# Mutations at a Nanobody Interface with a DUF192 Domain-Containing Protein

The target is a DUF192 domain-containing protein from *Aeromicrobium*, and the binder is a nanobody.

Target sequence: MTRLIVDGRDVAPVEIADTARSRRRGLLGRDGIDGALWLRPCRHVHGLRMRFDLDIAHVTRSGHVIAVDVLRRNRLGSFQRGTASIIEAERGAFEQWGLVAGSHVAAEPAS

Starting nanobody sequence: EVQLVESGGGLVQAGGSLRLSCVASGITISGLLLAWYRQPPGNERDWVATILDDFTTYADSVKGRFTVSRDNAKNTLYLQMNSLEPEDTATYYCWDNDRMIWGQGTLVTVSS

This is the structural model for those sequences.
Amino acid sequence: MTRLIVDGRDVAPVEIADTARSRRRGLLGRDGIDGALWLRPCRHVHGLRMRFDLDIAHVTRSGHVIAVDVLRRNRLGSFQRGTASIIEAERGAFEQWGLVAGSHVAAEPAS
Amino acid sequence: EVQLVESGGGLVQAGGSLRLSCVASGITISGLLLAWYRQPPGNERDWVATILDDFTTYADSVKGRFTVSRDNAKNTLYLQMNSLEPEDTATYYCWDNDRMIWGQGTLVTVSS
């Protein structure tokens, strides 16, 4: 079980989408997610045909969060120069985790 | 083999218009998130526009002047560029977001 680490804190489970198929699928067909989906590599996301709104984080290759934004259903996501990957979660989850621009994020196996 | 081939670049005077094409082969573009990027001389590639189905977004520097579109029957992505400025001089690339594939690029030069 992989965990999302935010500024050294284990905050949630995380699913890794690192194939073209998994990145394209994203969270389609779901009513929510426990934790986050980390699309890597990824520069562009969208909310078309999603069943819920998302928090998204733009992450550099080094794990630095450049920006966070809300992606509403049936919208294209924002673009940020320097993005290497994108983390998605249910809208409101990032606030609970303290995930903000300037955070450092990682994915680690559960202990 | 999946390929993206851009065309339609050239030399144009400031204030002019140009239409770029990106023909895809080996994939069907319907339902894909596709984008245009550009690389000015001596600079990194910058995002220009994104299209998915009927939804589009644009970089602030090109809003109101550029229009991205596609023709699914021709498997082709387009970029209509109006009111061109010298700062638009760049090599333009199309991008398939799912497969992370670039086209070969087409050079646009805008003269004063």

No binding was measured for this document: the structures and the outcomes alike are computed predictions.

## Trial 1: p.Leu33Ser + p.Leu52Tyr

The first trial changed two apolar nanobody residues. Leu33, in CDR1, lay against the target's His44, and Leu52, in CDR2, contacted the target's His46, Leu48 and Leu76. The pair was predicted to strongly destabilize the complex, so the starting design remained the parent. Neither new residue could be placed dependably against the target. The small, polar Ser33 probably could not replace leucine's apolar contact, although the trial does not separate the two mutations.

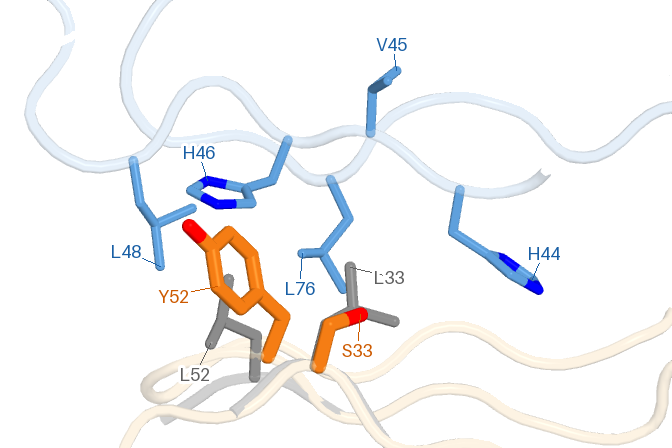
Close-up of p.Leu33Ser + p.Leu52Tyr laid onto the earlier design's pose, with the old side chains in gray, the new ones in orange and target His44, Val45, His46, Leu48 and Leu76 in blue. Throughout, dashed lines are the polar contacts of just the one model drawn; only those that persist from model to model count as bonds in the text.

## Trial 2: p.Leu32Ile + p.Leu33Arg + p.Met100Tyr

Two of these mutations fell in CDR1 and one in CDR3. In the parent, Leu32 only grazed the target's Arg24, Leu33 lay against His44, and Met100 rested on Pro41. Together the mutations were computed to be highly unfavorable, and the parent was kept. The model gave no reliable position for any of the three. The long, charged Arg33 may have suited leucine's apolar site poorly, but the share of each mutation is unknown.

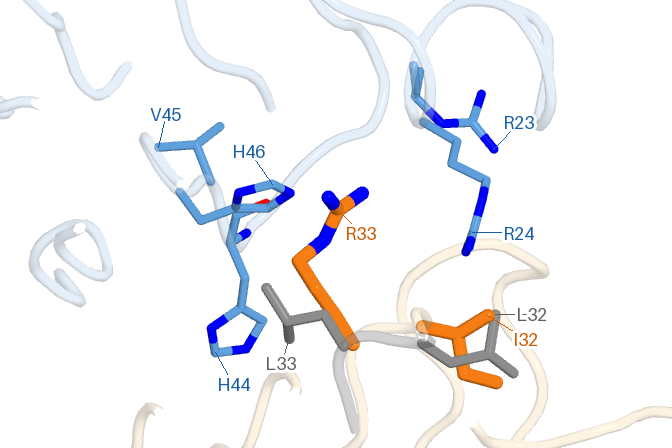
Close-up of p.Leu32Ile + p.Leu33Arg laid onto the earlier design's pose, with target Arg23, Arg24, His44, Val45 and His46.

## Trial 3: p.Leu33Val

Here Leu33 was changed alone, again from its contact with the target's His44. The mutation was predicted to be very harmful, and the parent did not change. Val33 had no trustworthy placement at the interface. Valine is also apolar but shorter, so a likely reason is that it reached His44 less well.

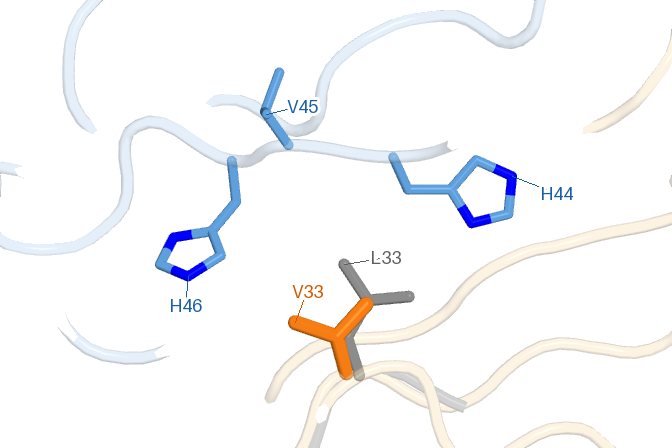
Close-up of p.Leu33Val, with target His44, Val45 and His46.

## Trial 4: p.Asp53Leu

Asp53, in CDR2, formed a salt bridge with the target's Arg49. Replacing it with leucine was predicted to strengthen binding, and Leu53 was carried forward in the new parent. The salt bridge disappeared, and Leu53 settled against the target's Leu48 instead. Elsewhere, the backbone hydrogen bond from the nanobody's Asp98 to Arg23 was lost. The apolar contact with Leu48 may have been worth more than the charge pair.

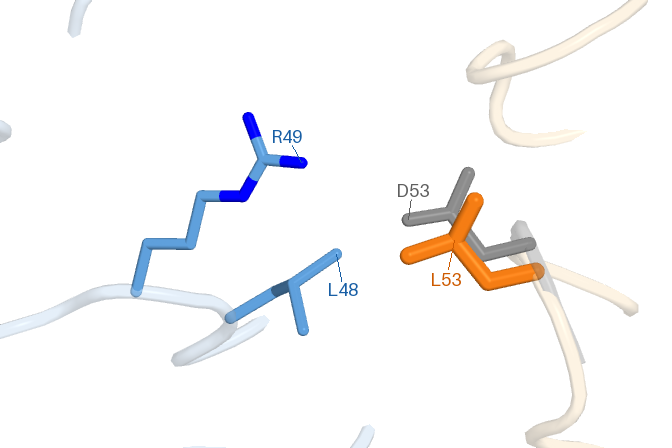
Close-up of p.Asp53Leu, with target Leu48 and Arg49.

## Trial 5: p.Asp98Leu

Asp98, in CDR3, contacted the target's Arg24 and formed a salt bridge with it. With leucine there, the nanobody was expected to be a weaker binder, and the parent kept Asp98. Leu98 touched the target's Ala20 as well as Arg24, but an uncharged side chain cannot form the salt bridge. In this parent, the added apolar contact probably did not repay that loss.

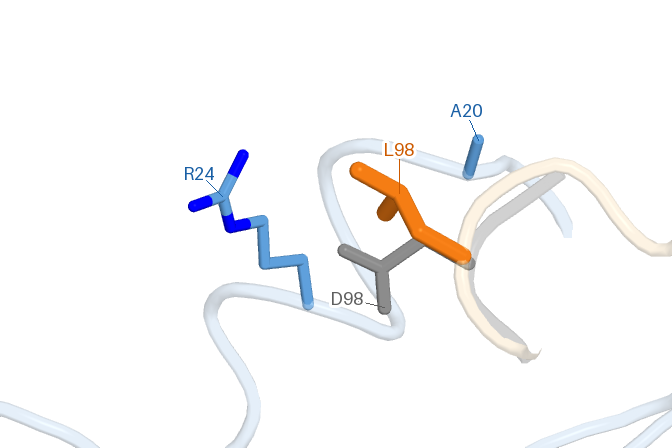
Close-up of p.Asp98Leu, with target Ala20 and Arg24.

## Trial 6: p.Leu33Met + p.Thr57Met + p.Met100Tyr

This trial joined mutations in all three CDRs. Leu33 touched the target's His44, Thr57 touched Leu76, and Met100 touched Pro41. The combination was predicted to stabilize the complex, and all three mutations entered the parent. Met33 reached Val45 as well as His44, while Met57 stayed on Leu76. Tyr100 spread over Pro41, Cys42 and Arg43, and its side chain hydrogen-bonded to the backbone of Cys42. The nanobody's Thr50 gained a hydrogen bond to His44, and Asp98 regained its backbone bond to Arg23, whereas Tyr37 and Asn97 lost contacts with His44. Larger side chains probably covered more of the target, but the gain belongs to the set.

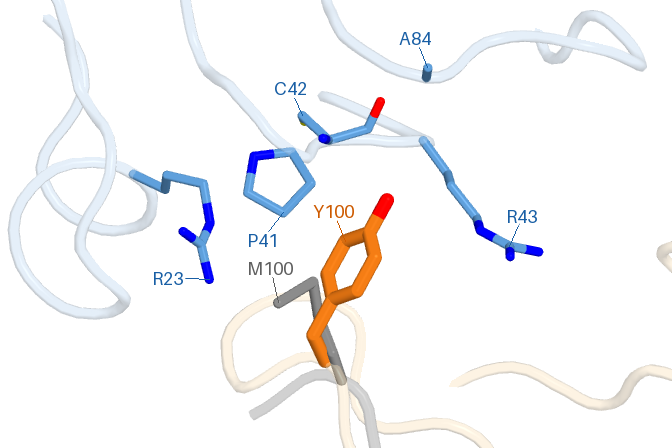
Close-up of p.Met100Tyr, with target Arg23, Pro41, Cys42, Arg43 and Ala84.

## Trial 7: p.Met33His + p.Leu52Phe + p.Asp98Phe

Met33 contacted the target's His44 and Val45, Leu52 contacted His46, Leu48 and Leu76, and Asp98 held Arg24 through a salt bridge and Arg23 through its backbone. Changing all three was predicted to weaken binding, and the parent stood. His33 hydrogen-bonded to His44 but left Val45, while Phe52 kept its predecessor's contacts. Phe98 kept the backbone bond but lost the salt bridge. Hydrogen bonds from Thr50 and Tyr100 to the target also vanished. The lost charge pair may have contributed, though the trial cannot isolate it.

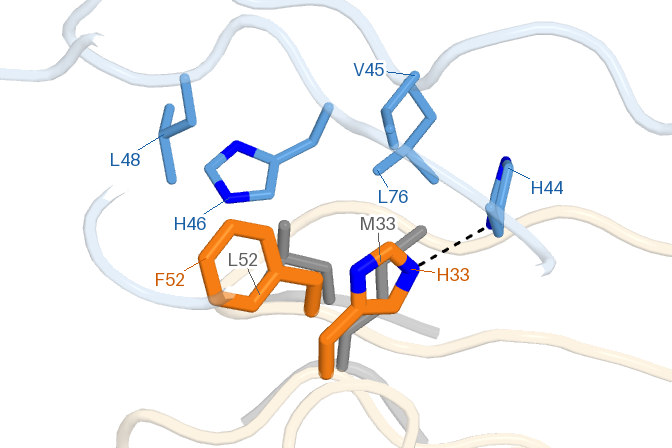
Close-up of p.Met33His + p.Leu52Phe, with target His44, Val45, His46, Leu48 and Leu76.

## Trial 8: p.Gly31Tyr

Gly31, in CDR1, had no steady contact with the target in this parent. Its replacement by tyrosine was predicted to be harmless, with about the same result, and it was not carried forward. Tyr31 came only to the edge of the target's Arg24. So slight a contact probably had little to add.

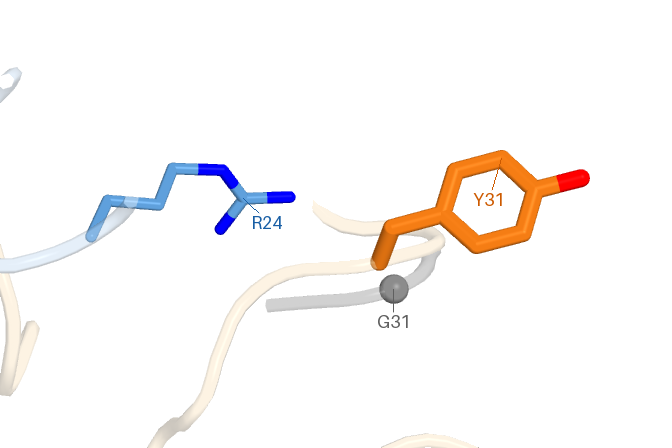
Close-up of p.Gly31Tyr, with target Arg24.

## Trial 9: p.Leu53Gln + p.Asp98Leu

Leu53 lay on the target's Leu48, and Asp98 bound Arg24 by a salt bridge and Arg23 by its backbone. This pair was computed to be favorable, and both mutations joined the parent. Gln53 kept the contact with Leu48. Leu98 reached Ala20, Arg23 and Arg24 and retained the backbone hydrogen bond to Arg23, which had been absent when the same mutation was tried in trial 5. Tyr100 also gained a hydrogen bond to the backbone of Arg43. The better-anchored loop may explain why Leu98 was tolerated here, but Gln53 could also have contributed.

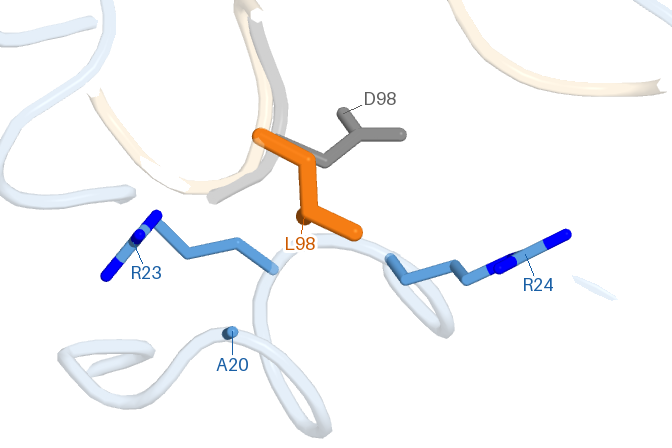
Close-up of p.Asp98Leu, with target Ala20, Arg23 and Arg24.

## Trial 10: p.Tyr100Thr

Tyr100 covered the target's Pro41, Cys42 and Arg43, and its side chain hydrogen-bonded to the backbone of Cys42 and Arg43. Threonine was predicted to strongly weaken binding, and Tyr100 stayed in the parent. Thr100 touched only Pro41, and both hydrogen bonds were gone. The likely reason is size: threonine is too small to span the same surface.

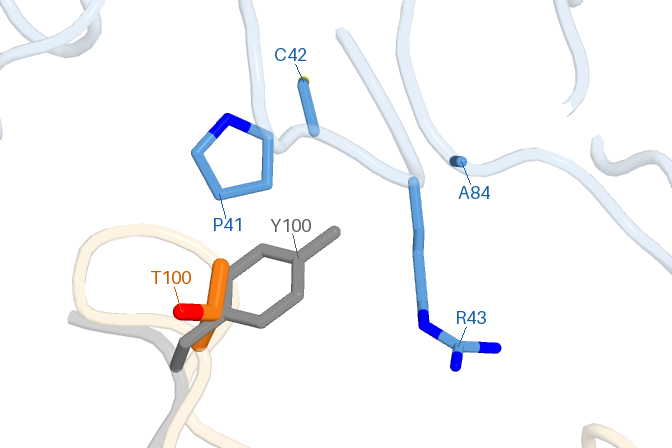
Close-up of p.Tyr100Thr, with target Pro41, Cys42, Arg43 and Ala84.

## Trial 11: p.Phe55Leu

Phe55, in CDR2, lay against the target's Leu48 and Leu76. Its change to leucine was predicted to be helpful, and Leu55 was taken into the parent. The new side chain kept Leu76, left Leu48 and touched Arg75. One contact was exchanged for another, so the contacts alone do not explain the gain.

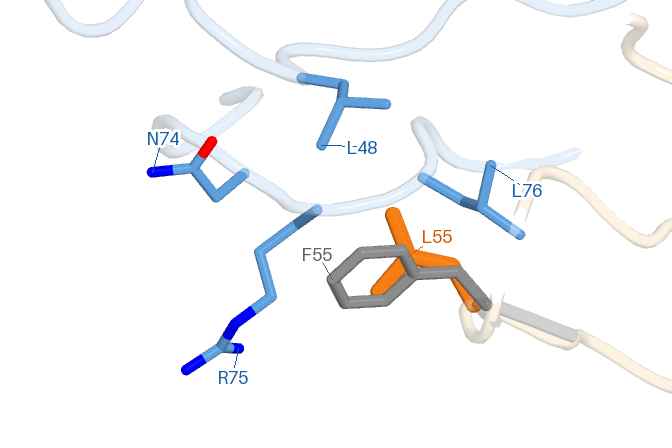
Close-up of p.Phe55Leu, with target Leu48, Asn74, Arg75 and Leu76.

## Trial 12: p.Met33Leu + p.Leu52Tyr

Met33 now spanned the target's His44, Val45 and His46, and Leu52 touched His46, Leu48 and Leu76. The double mutant was expected to be a weaker binder, and the parent was retained. Leu33 kept only His44, and Tyr52 lost Leu76. Nearby, Tyr37 exchanged a hydrogen bond to Arg43 for one to His44, Thr50 moved from His44 to Leu76, and Leu55 gained Leu48. The narrower reach of both new residues is a plausible cause, with their shares unresolved.

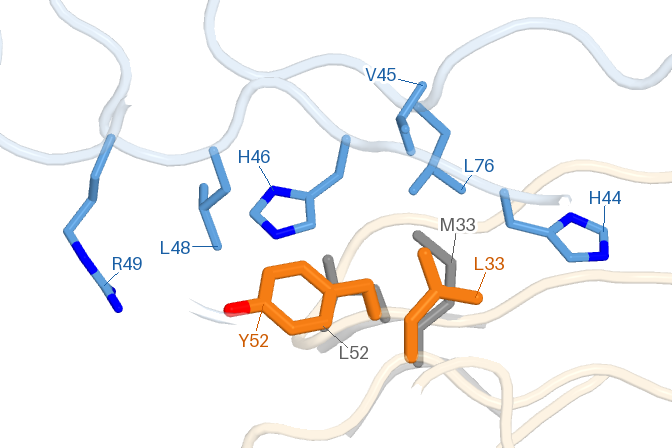
Close-up of p.Met33Leu + p.Leu52Tyr, with target His44, Val45, His46, Leu48, Arg49 and Leu76.

## Trial 13: p.Leu52Arg + p.Gln53Trp

These neighbors in CDR2 met the target's His46, Leu48 and Leu76 through Leu52, and Leu48 through Gln53. Their joint replacement was predicted to be very harmful, leaving the parent unchanged. Arg52 formed a hydrogen bond to His46 and still touched Leu48, but it lost Leu76. Trp53 remained on Leu48. A charged side chain probably suits this leucine-lined site poorly, although the effect of Trp53 cannot be separated.

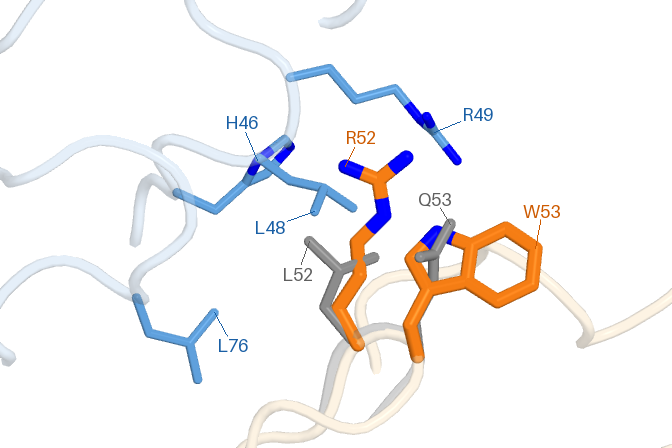
Close-up of p.Leu52Arg + p.Gln53Trp, with target His46, Leu48, Arg49 and Leu76.

## Trial 14: p.Thr50Arg + p.Asn97Asp

Thr50, in CDR2, touched the target's His44 and hydrogen-bonded to it, while the side chain of Asn97, in CDR3, hydrogen-bonded to the His44 backbone. The two mutations were predicted to strongly destabilize the complex, and the parent held. Neither replacement had a dependable position. Arg50 may simply have been too large for threonine's place, but Asp97 could be equally responsible.

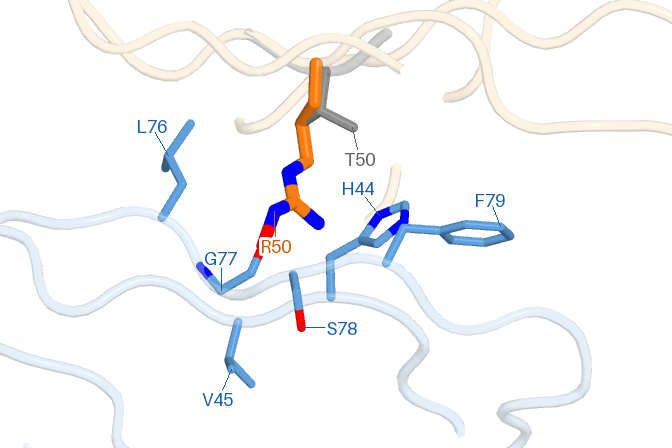
Close-up of p.Thr50Arg, with target His44, Val45, Leu76, Gly77, Ser78 and Phe79.

## Trial 15: p.Thr50Asn + p.Thr56Leu + p.Tyr100Arg

Thr50 again contributed its contact and hydrogen bond to the target's His44, and Thr56, in CDR2, only brushed Leu76. Tyr100 covered Pro41 and Cys42 and hydrogen-bonded to the backbone of Cys42 and Arg43. The combination was computed to be strongly unfavorable, and none of it was adopted. The model could not settle the new residues at the interface. Arg100 would bring a positive charge near the target's Arg43, a possible source of repulsion, but the other mutations may matter too.

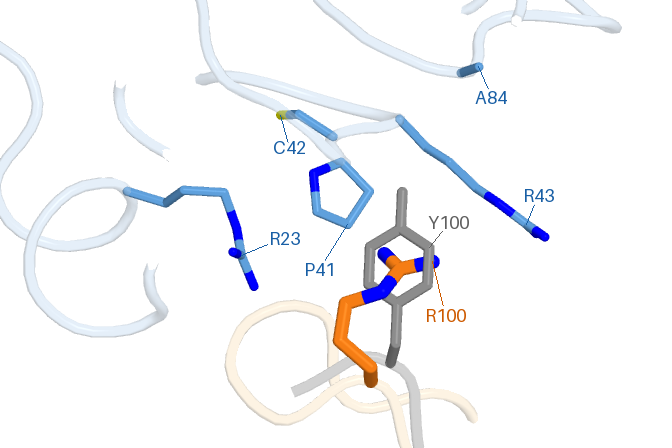
Close-up of p.Tyr100Arg laid onto the earlier design's pose, with target Arg23, Pro41, Cys42, Arg43 and Ala84.

## Trial 16: p.Leu52Asp + p.Asn97Asp + p.Leu98Lys

Leu52 touched the target's His46, Leu48 and Leu76, and Asn97 hydrogen-bonded to the His44 backbone. Leu98 contacted Ala20, Arg23 and Arg24, with a backbone hydrogen bond to Arg23. Together these mutations were predicted to weaken binding severely, and the parent remained in place. No convincing arrangement emerged for the three. Lys98 would sit near two target arginines of like charge, which may have hurt, but no single mutation can be blamed.

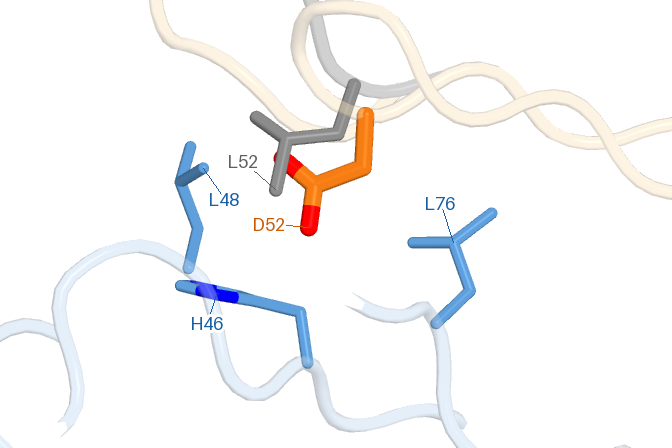
Close-up of p.Leu52Asp laid onto the earlier design's pose, with target His46, Leu48 and Leu76.

## The best design

The best design overall was the one reached in trial 11. It differs from the start by p.Leu33Met, p.Asp53Gln, p.Phe55Leu, p.Thr57Met, p.Asp98Leu and p.Met100Tyr, and is predicted to be a far stronger binder.

Final nanobody sequence: EVQLVESGGGLVQAGGSLRLSCVASGITISGLMLAWYRQPPGNERDWVATILQDLTMYADSVKGRFTVSRDNAKNTLYLQMNSLEPEDTATYYCWDNLRYIWGQGTLVTVSS

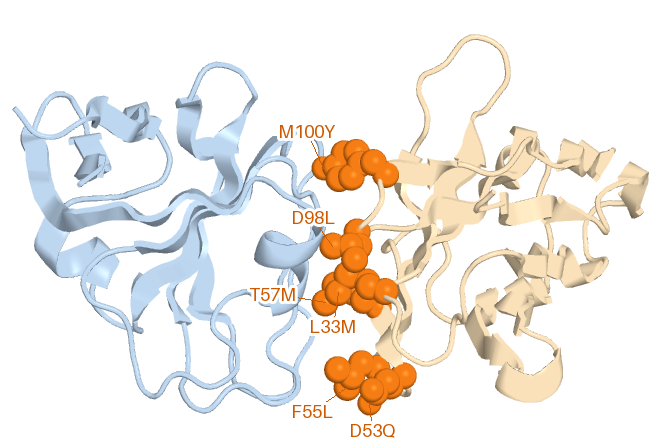
The whole final complex, with the target in pale blue, the binder in pale orange and the side chains that differ from the start as orange spheres.

## What this target wants from a binder

The predictions favor an apolar CDR2 surface over the target's Leu48 and Leu76. Leu52 was never improved upon: aromatic and charged replacements all fared worse, though always alongside other mutations. Leu55 was favored over phenylalanine on its own evidence. At position 53, leucine outperformed aspartate, and glutamine was accepted in a winning pair, so a salt bridge to Arg49 seems unnecessary.

Around the target's His44, a long, flexible, apolar residue such as Met33 appears to suit CDR1, and valine was clearly too little in the starting design. Thr50 and Asn97 are best kept for their hydrogen bonds, although their replacements were tested only in combinations.

In CDR3, position 100 calls for a large aromatic side chain that can also hydrogen-bond, as Tyr100 does along Pro41 to Arg43; threonine alone was a severe loss. Position 98 depends on context: leucine was unfavorable in one parent and part of a gain in a later one. Extra positive charge near the target's Arg23, Arg24 and Arg43 is best avoided, a caution that rests on charge and on combined mutations. The binder's own Arg99, close to Arg24, was never varied and remains an open question.